Client: What is the target, and where does the binder sit?

Consultant: It is an SCP2 domain-containing protein from Burkholderiales, possibly just one domain of it. The site is a partly hydrophobic face of strands, bordered by acidic loops and short stretches of helix. The effects I describe come from predicted structures, so real binding may differ.

Client: The target sequence is MDFETWMKFFGKSQDDADLKTALAAVGVKKIPKLDDDETFVQIELKGQGLELILTDEAILKEIEDQDLGEGPLIVSGVLAKLGKSQGRDLYTGALPSGITVAMSQAEMRKLLGKPQESDIDVDIWKKGGVEISVDYTKGGASLSALSVMLPNAL

The starting design, a 90-residue minibinder with three helices, is MSVREYRREIRELKREVYRLVILSLFGEDEKLKEADASIQEKLREIERLLRGGRSEESEEAIEELKDEIEEEVEELREEYREYKERESEE

Computed backbone of the complex, before any changes:
């Protein structure tokens, strides 16, 4: 299952039957429970080079009268491990929006436009209702990681 | 400051930590792991304080924790810079 297909679960709860089927297909049988006072969990999709973020419903939707853990966890983010510095479990499938691992920072900025935020070897775009974050290898030569997250995921 | 505004500010700190620790890779660097754990514990304490109701004491505690987290995030950023320099020397 490629990156963009996992993105189609954005907004789906941990109880979604199709999500559970997709997770089981990649060896994830149980979604972790939220630790005390945590707002999200991370699910490593081992062997896929991917990670999912699931966020407490109250946090994601800004529901003030709902405690952490009262509602379900909601799929809110996907991260791809792309560069060798990420280790051996690297994602090799297609990336969204015409992005490729070999793109430089200049090529990414040509593709996606001027980033709204930047840091050391990081660009961030807020487009289409999501936040797209990229970590580059040194000097912006290629991609080391890519994430796409809903607002309020963290 | 309202709970919503505090949570927005805390979310920005969480995103910065996520970028430095998770996005850029770090699962095996012990200094980054220790910094992450320290920051996460303080973020959990802020969340606990926000749920416990607002008072002058709780707002003062939240502001102090925010200052500590900001300092730790800057230290984490320095560690990240050093990590990136080591990566380039391979």
């Amino acid at each position: 299952m490629d990156f963009e297909t996992w993105m189609k679960f954005f907004g789906k709860s941990q109880d979604d039957a199709d999500l559970k089927t997709a997770l089981a297909a990649v060896g994830v049988k149980k979604i972790p429970k939220l630790d005390d006072d945590e707002t999200f969990v991370q699910i490593e999709l081992k062997g896929q080079g991917l990670e999912l973020i699931l966020t407490d419903e109250a946090i994601l939707k800004e529901i003030e009268d709902q405690d952490l853990g009262e509602g379900p966890l909601i799929v809110s983010g996907v991260l791809a491990k792309l560069g060798k510095s990420q280790g051996r479990d690297l994602y090799t499938g297609a990336l969204p929006s015409g992005i490729t691992v070999a793109m430089s920072q200049a090529e990414m900025r040509k593709l996606l436009g001027k980033p709204q935020e930047s840091d050391i070897d990081v660009d961030i775009w807020k487009k289409g209702g999501v936040e797209i974050s990229v970590d580059y290898t040194k000097g912006g030569a290629s991609l080391s990681a890519l994430s796409v997250m809903l607002p309020n995921a963290l | 400051m309202s709970v919503r505004e505090y949570r927005r500010e805390i979310r920005e700190l969480k995103r910065e930590v996520y970028r430095l620790v998770i996005l850029s890779l770090f699962g095996e660097d012990e200094k980054l792991k220790e910094a992450d754990a320290s920051i996460q514990e303080k973020l959990r304490e802020i969340e606990r304080l926000l749920r416990g109701g607002r008072s002058e004491e709780s707002e003062e505690a939240i502001e102090e924790l925010k200052d500590e987290i900001e300092e730790e995030v800057e230290e984490l950023r320095e560690e990240y810079r050093e990590y990136k320099e080591r990566e380039s020397e391979e």

That is our first template. What does L23F/R51M do?

Consultant: It scores about level with the template, which stays. In binder helix 1, Leu23 lies against the target's Leu79 and Ser133. The larger Phe23 reaches across target Ser133 to Asp135 and Ala145 to Ser147, and the binder shifts. In helix 2, Met51 gives up Arg51's salt bridge to target Asp37. A gain and a loss may be cancelling.

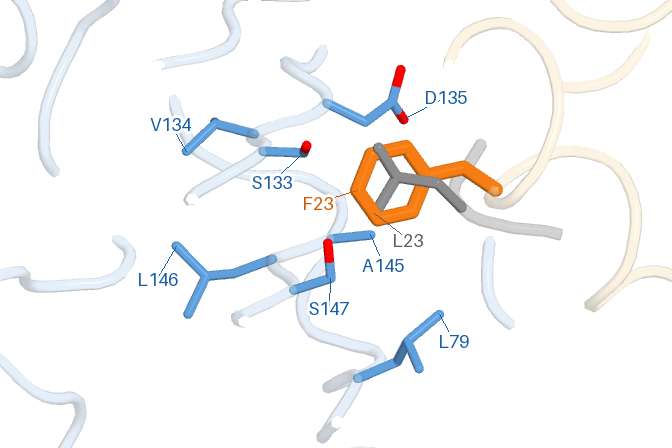
L23F beside target Leu79, Ser133 to Asp135 and Ala145 to Ser147, with the old side chain gray, the new one orange and the target blue. Dashes in these pictures mark polar contacts in a single prediction; the description keeps to bonds found in a majority of the models.

Client: How about R7Y/K84E?

Consultant: That pair is predicted to impair binding severely, and the model cannot place the binder reliably. In the template, Arg7 of helix 1 only grazes target Ile59, while Lys84 of helix 3 pairs with target Asp135 and hydrogen-bonds to the Tyr136 backbone. Putting a negative charge beside Asp135 is a plausible cause, though Tyr7 may contribute.

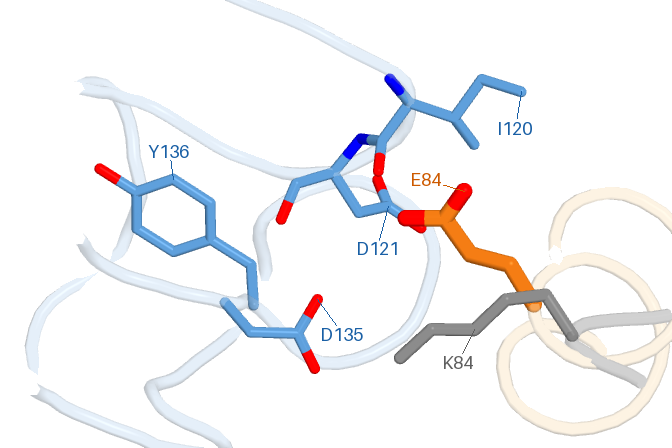
K84E, overlaid on the template's pose, near target Ile120, Asp121, Asp135 and Tyr136.

Client: And R51D/R77H?

Consultant: It scores below the template. The binder loses Arg51's salt bridge to target Asp37 and, in helix 3, Arg77's to target Asp119. Asp51 finds no lasting partner, and the shorter, mostly neutral His77 only brushes Asp119. Less positive charge facing these acids may explain the drop.

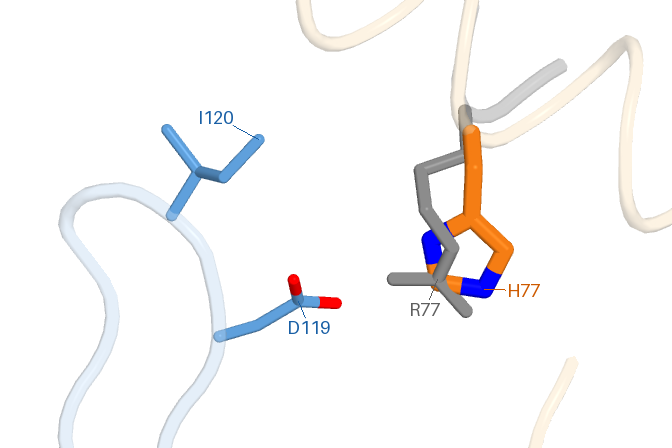
R77H next to target Asp119 and Ile120.

Client: What happens with Y80L/S88Y?

Consultant: Predicted binding hardly changes, so neither edit is kept. In binder helix 3, Leu80 still rests against target Ile120 but lacks the hydroxyl for Tyr80's hydrogen bonds to the Ile120 backbone and Asp135. In the binder's tail, Ser88 scarcely reaches target Lys138, whereas Tyr88 lies against it and adds a backbone hydrogen bond, perhaps compensating.

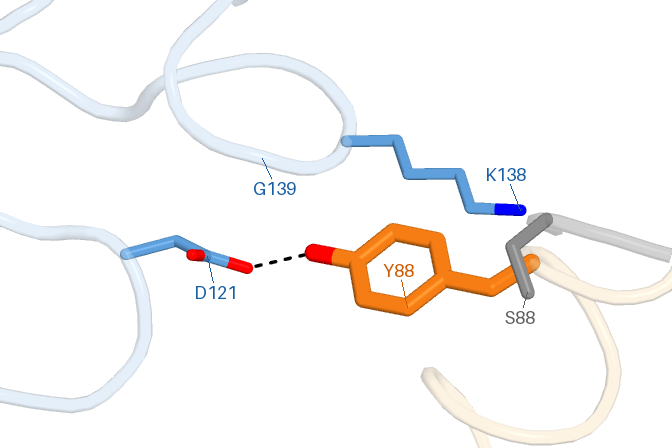
S88Y with target Asp121, Lys138 and Gly139.

Client: What about R4E/L23F?

Consultant: By the model, it is about as likely to bind as the template, which stands. Near the start of helix 1, Glu4 forfeits Arg4's salt bridges to target Glu62 and Glu64. Phe23 again spreads over the target strands around Val134 and Ala145. The binder moves and its Arg11 picks up Glu62, which may soften the loss.

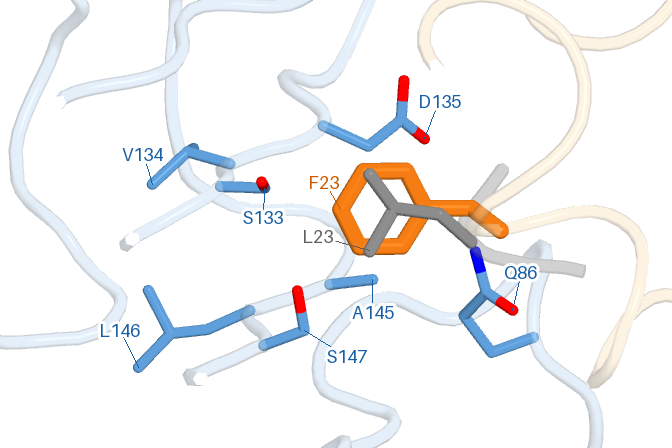
L23F among target Gln86, Ser133 to Asp135 and Ala145 to Ser147.

Client: What does R19H do?

Consultant: It is predicted to improve binding and becomes the template. In helix 1, Arg19 forms salt bridges with target Glu117 and Glu131 and touches Ile124. His19 gives up those bridges, but nestles against target Val122 and Ile124 and hydrogen-bonds to Ser133. A compact polar ring seems to suit this partly hydrophobic spot, especially as binder Arg15 already pairs with both glutamates.

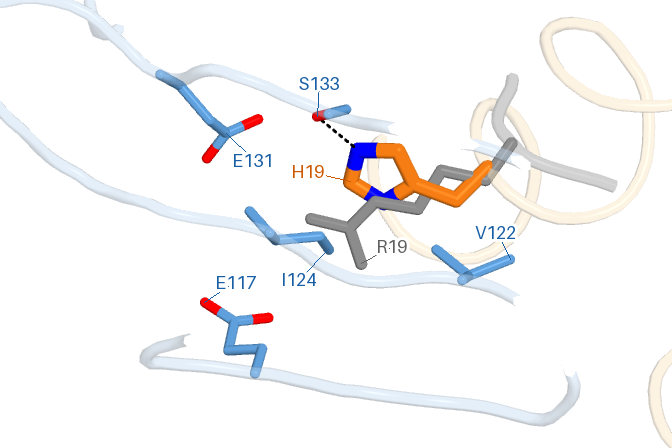
R19H with target Glu117, Val122, Ile124, Glu131 and Ser133.

Client: From there, how does L23Y/R48L fare?

Consultant: It falls far below the template. Binder Leu23 now sits among target Leu79, Ser133 to Asp135 and Ala145. Tyr23 leaves that patch to touch Val122 and hydrogen-bond to Asp119, and the binder is displaced. In helix 2, Leu48 loses Arg48's salt bridge to target Asp37. Since Phe23 was accommodated earlier, I would suspect the hydroxyl or the lost charge before ring size.

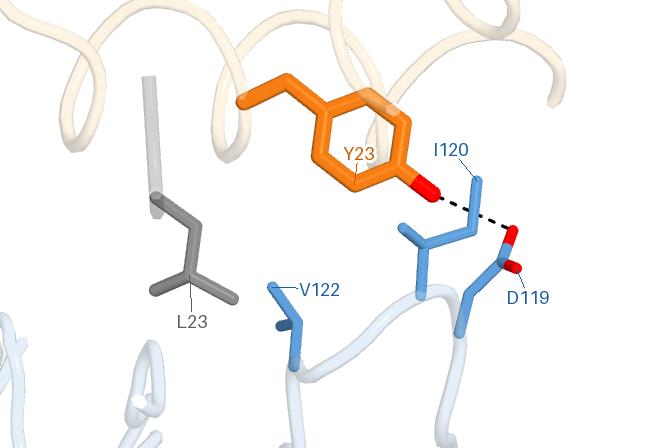
L23Y near target Asp119, Ile120 and Val122, with the old binder overlaid on the new pose.

Client: And the step with R15E/F26Q?

Consultant: The model makes it much less likely to bind. Glu15 loses Arg15's bridges to target Glu117 and Glu131, as expected when an acid faces acids, along with its contact with Leu154. In the loop after helix 1, Phe26 covers the target's Glu51, Leu79, Lys81 and Gln86. Polar Gln26 lies by Asp135 and Ala145 instead, with a backbone hydrogen bond to Gln86. Either edit could be costly.

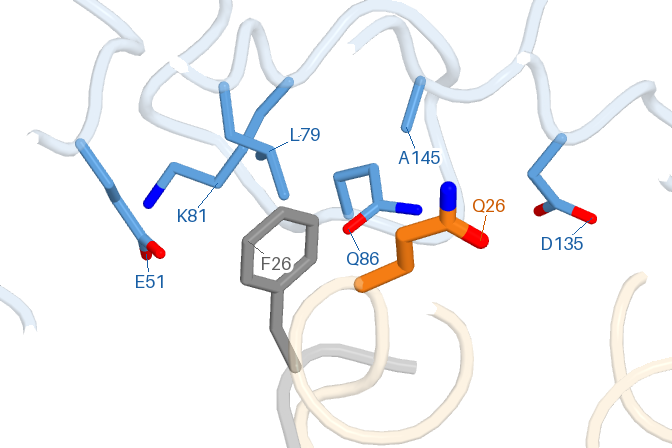
F26Q with target Glu51, Leu79, Lys81, Gln86, Asp135 and Ala145.

Client: What about K14Y?

Consultant: A large impairment of binding is predicted. From helix 1, Lys14 hydrogen-bonds to target Thr39 and to the backbone of Leu154, the last residue shown, and also leans against that leucine. Tyr14 holds none of these contacts, and binder Arg11 loses its hydrogen bond to target Asn152. The spot apparently needs lysine's flexible reach and amino group, which a rigid ring cannot supply.

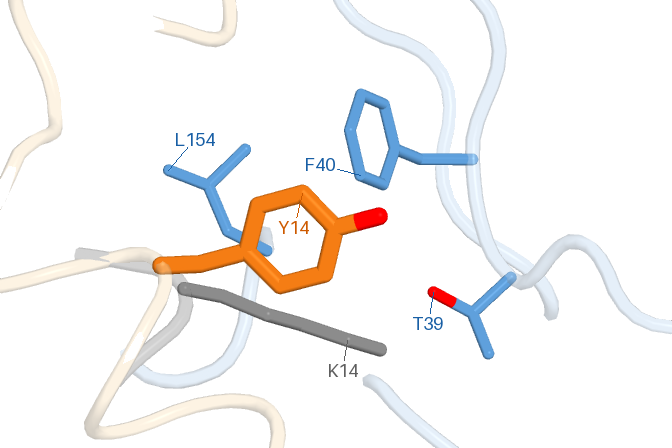
K14Y beside target Thr39, Phe40 and Leu154.

Client: And K14Y/R44K together?

Consultant: This also scores far below the template. Tyr14 again has no stable partner. In helix 2, Arg44 lies along target Asp37 and Glu38 and forms a salt bridge with the latter, while Lys44 only touches Asp37. K14Y did comparable harm alone, so it could account for the result.

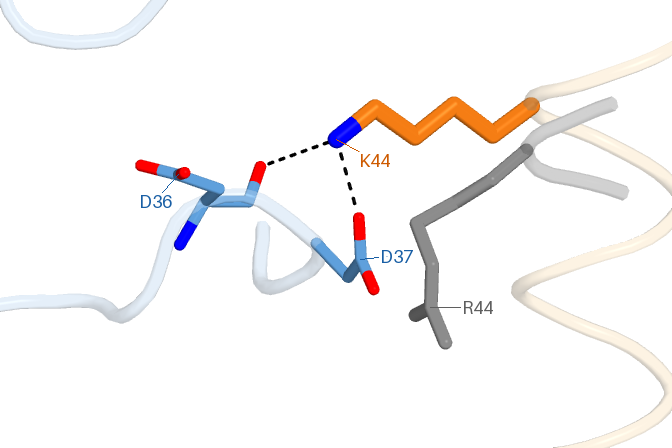
R44K near target Asp36 and Asp37, with the old binder overlaid on the new pose.

Client: What does R44K do by itself?

Consultant: It leaves predicted binding essentially unchanged, and the template keeps Arg44. Here Lys44 preserves the salt bridge to target Glu38, so either positive side chain seems to serve. That points to Tyr14 as the problem in the previous step.

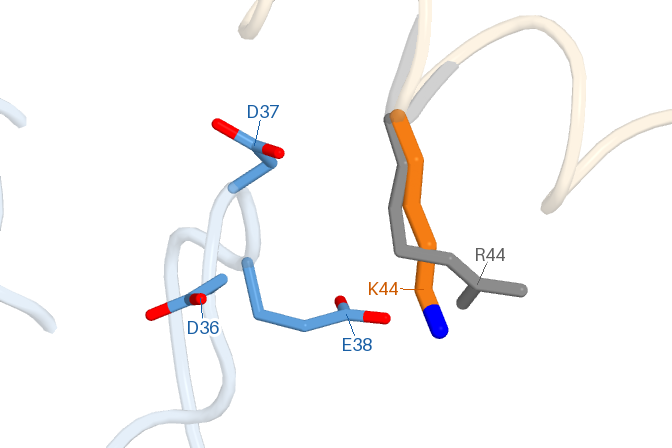
R44K beside target Asp36, Asp37 and Glu38.

Client: How does R8N/R77K compare?

Consultant: It is less likely to bind, by the model. In helix 1, neutral Asn8 loses Arg8's salt bridge to target Glu62, although binder Arg4 gains one there. Lys77 still pairs with target Asp119 but lies less closely against it than Arg77 does. Both variants replacing Arg77 score lower, yet each carries another edit, so its role remains uncertain.

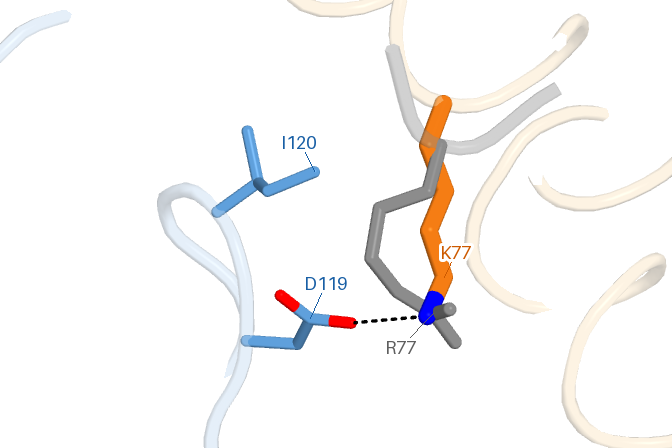
R77K next to target Asp119 and Ile120.

Client: What about R81M?

Consultant: The model predicts that it impairs binding sharply. In binder helix 3, Arg81 and Met81 both rest against target Ile120, so the local contacts don't explain it. Distant contacts disappear, including binder Lys14's hydrogen bond to the target's Leu154 backbone. Positive charge near target Asp119 may help seat the whole binder, but that is an inference.

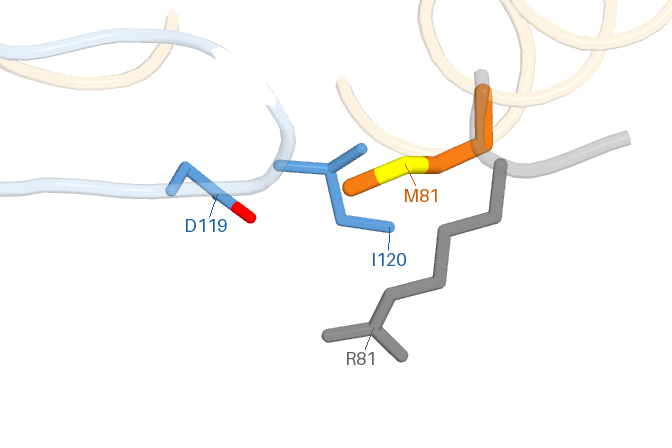
R81M with target Asp119 and Ile120.

Client: And R7I/L23K?

Consultant: That design lands far below the template. Ile7 loses the contact that the longer Arg7 now makes with target Ile59. Lys23 still touches target Leu79 and Asp135 and hydrogen-bonds to Ser133, but loses Val134 and Ala145. Burying a charge on this patch may be costly, though the effects of the two edits cannot be separated.

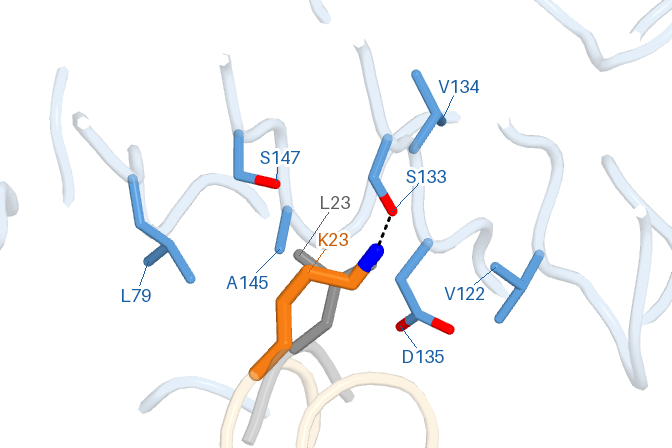
L23K among target Leu79, Val122, Ser133 to Asp135, Ala145 and Ser147.

Client: What does I22V/S24T do?

Consultant: It scores above the template and replaces it. Near the end of helix 1, Ile22 and the smaller Val22 both just skim target Gln42 and Leu79. Ser24 makes a backbone hydrogen bond to target Gln86, whereas Thr24, with its extra methyl, sits against Asp135. Binder Arg81 and Lys84 gain salt bridges to target Asp119 and Asp121, respectively, while Leu23 loses touch with target Leu79 and Val134. A subtle reseating may explain the gain, which neither edit can claim alone.

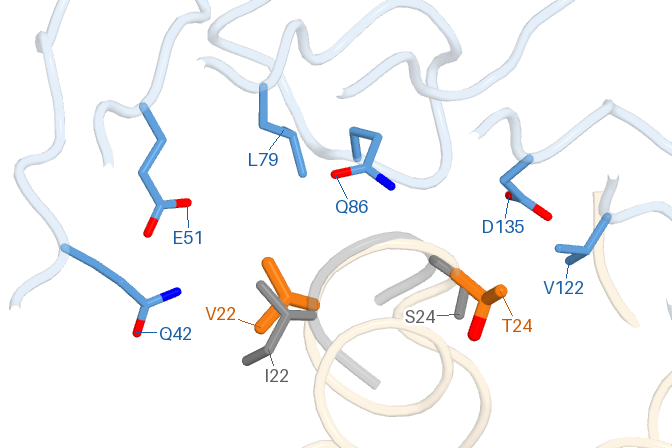
I22V/S24T with target Gln42, Glu51, Leu79, Gln86, Val122 and Asp135.

Client: And S88N?

Consultant: There is no clear change in predicted binding, so Ser88 stays. Asn88 reaches target Lys138, where the serine has no lasting contact, but this extra touch from the binder's tail seems to add little.

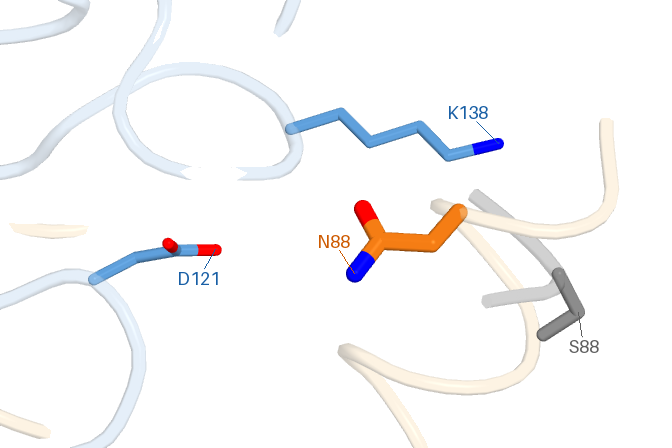
S88N near target Asp121 and Lys138, with the old binder overlaid on the new pose.

Client: Which design is best overall?

Consultant: The one carrying R19H/I22V/S24T. It scores far above the start, and the model is confident in its interface. Its sequence is MSVREYRREIRELKREVYHLVVLTLFGEDEKLKEADASIQEKLREIERLLRGGRSEESEEAIEELKDEIEEEVEELREEYREYKERESEE

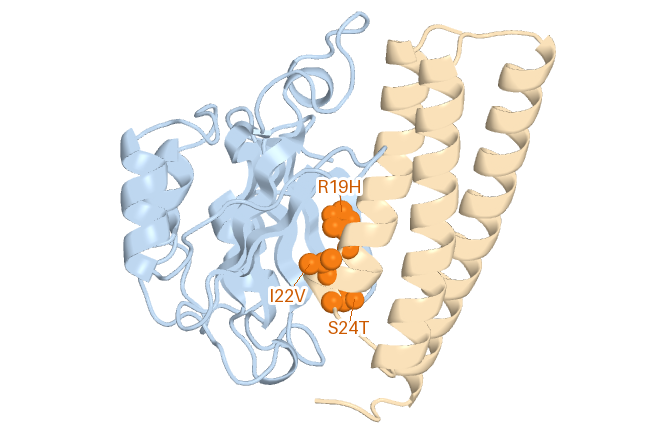
The final complex, with the target pale blue, the binder pale orange and side chains that differ from the start as orange spheres.

Client: So what does this target want from a binder?

Consultant: The predictions favor a helix lying across the strands, surrounded by positive side chains. On helix 1, they favor Lys14 reaching target Thr39 and Leu154, and a compact His19 against Ile124 and Ser133. Binder Tyr18 covers target Ile53, Met149 and Leu154, though it was never varied. Position 23 appears to suit a hydrophobic leucine or phenylalanine, alongside the small, branched Val22 and Thr24.

Around that center, binder Arg8 and Arg11 meet target Glu62, and Arg15 meets Glu117 and Glu131. Helix 2 offers Arg44, where lysine also serves, to target Glu38, and Arg48 and Arg51 to Asp37. Helix 3 offers Arg81 and Lys84 to target Asp119 and Asp121.

The clearest things to avoid are tyrosine at binder position 14 and methionine at 81. Paired edits also caution against acids at 15 or 84, tyrosine or lysine at 23, and replacing Arg7, Phe26, Arg48 or Arg77. Not every salt bridge is needed, though: at position 19, the model prefers a close-fitting ring to a charged arginine.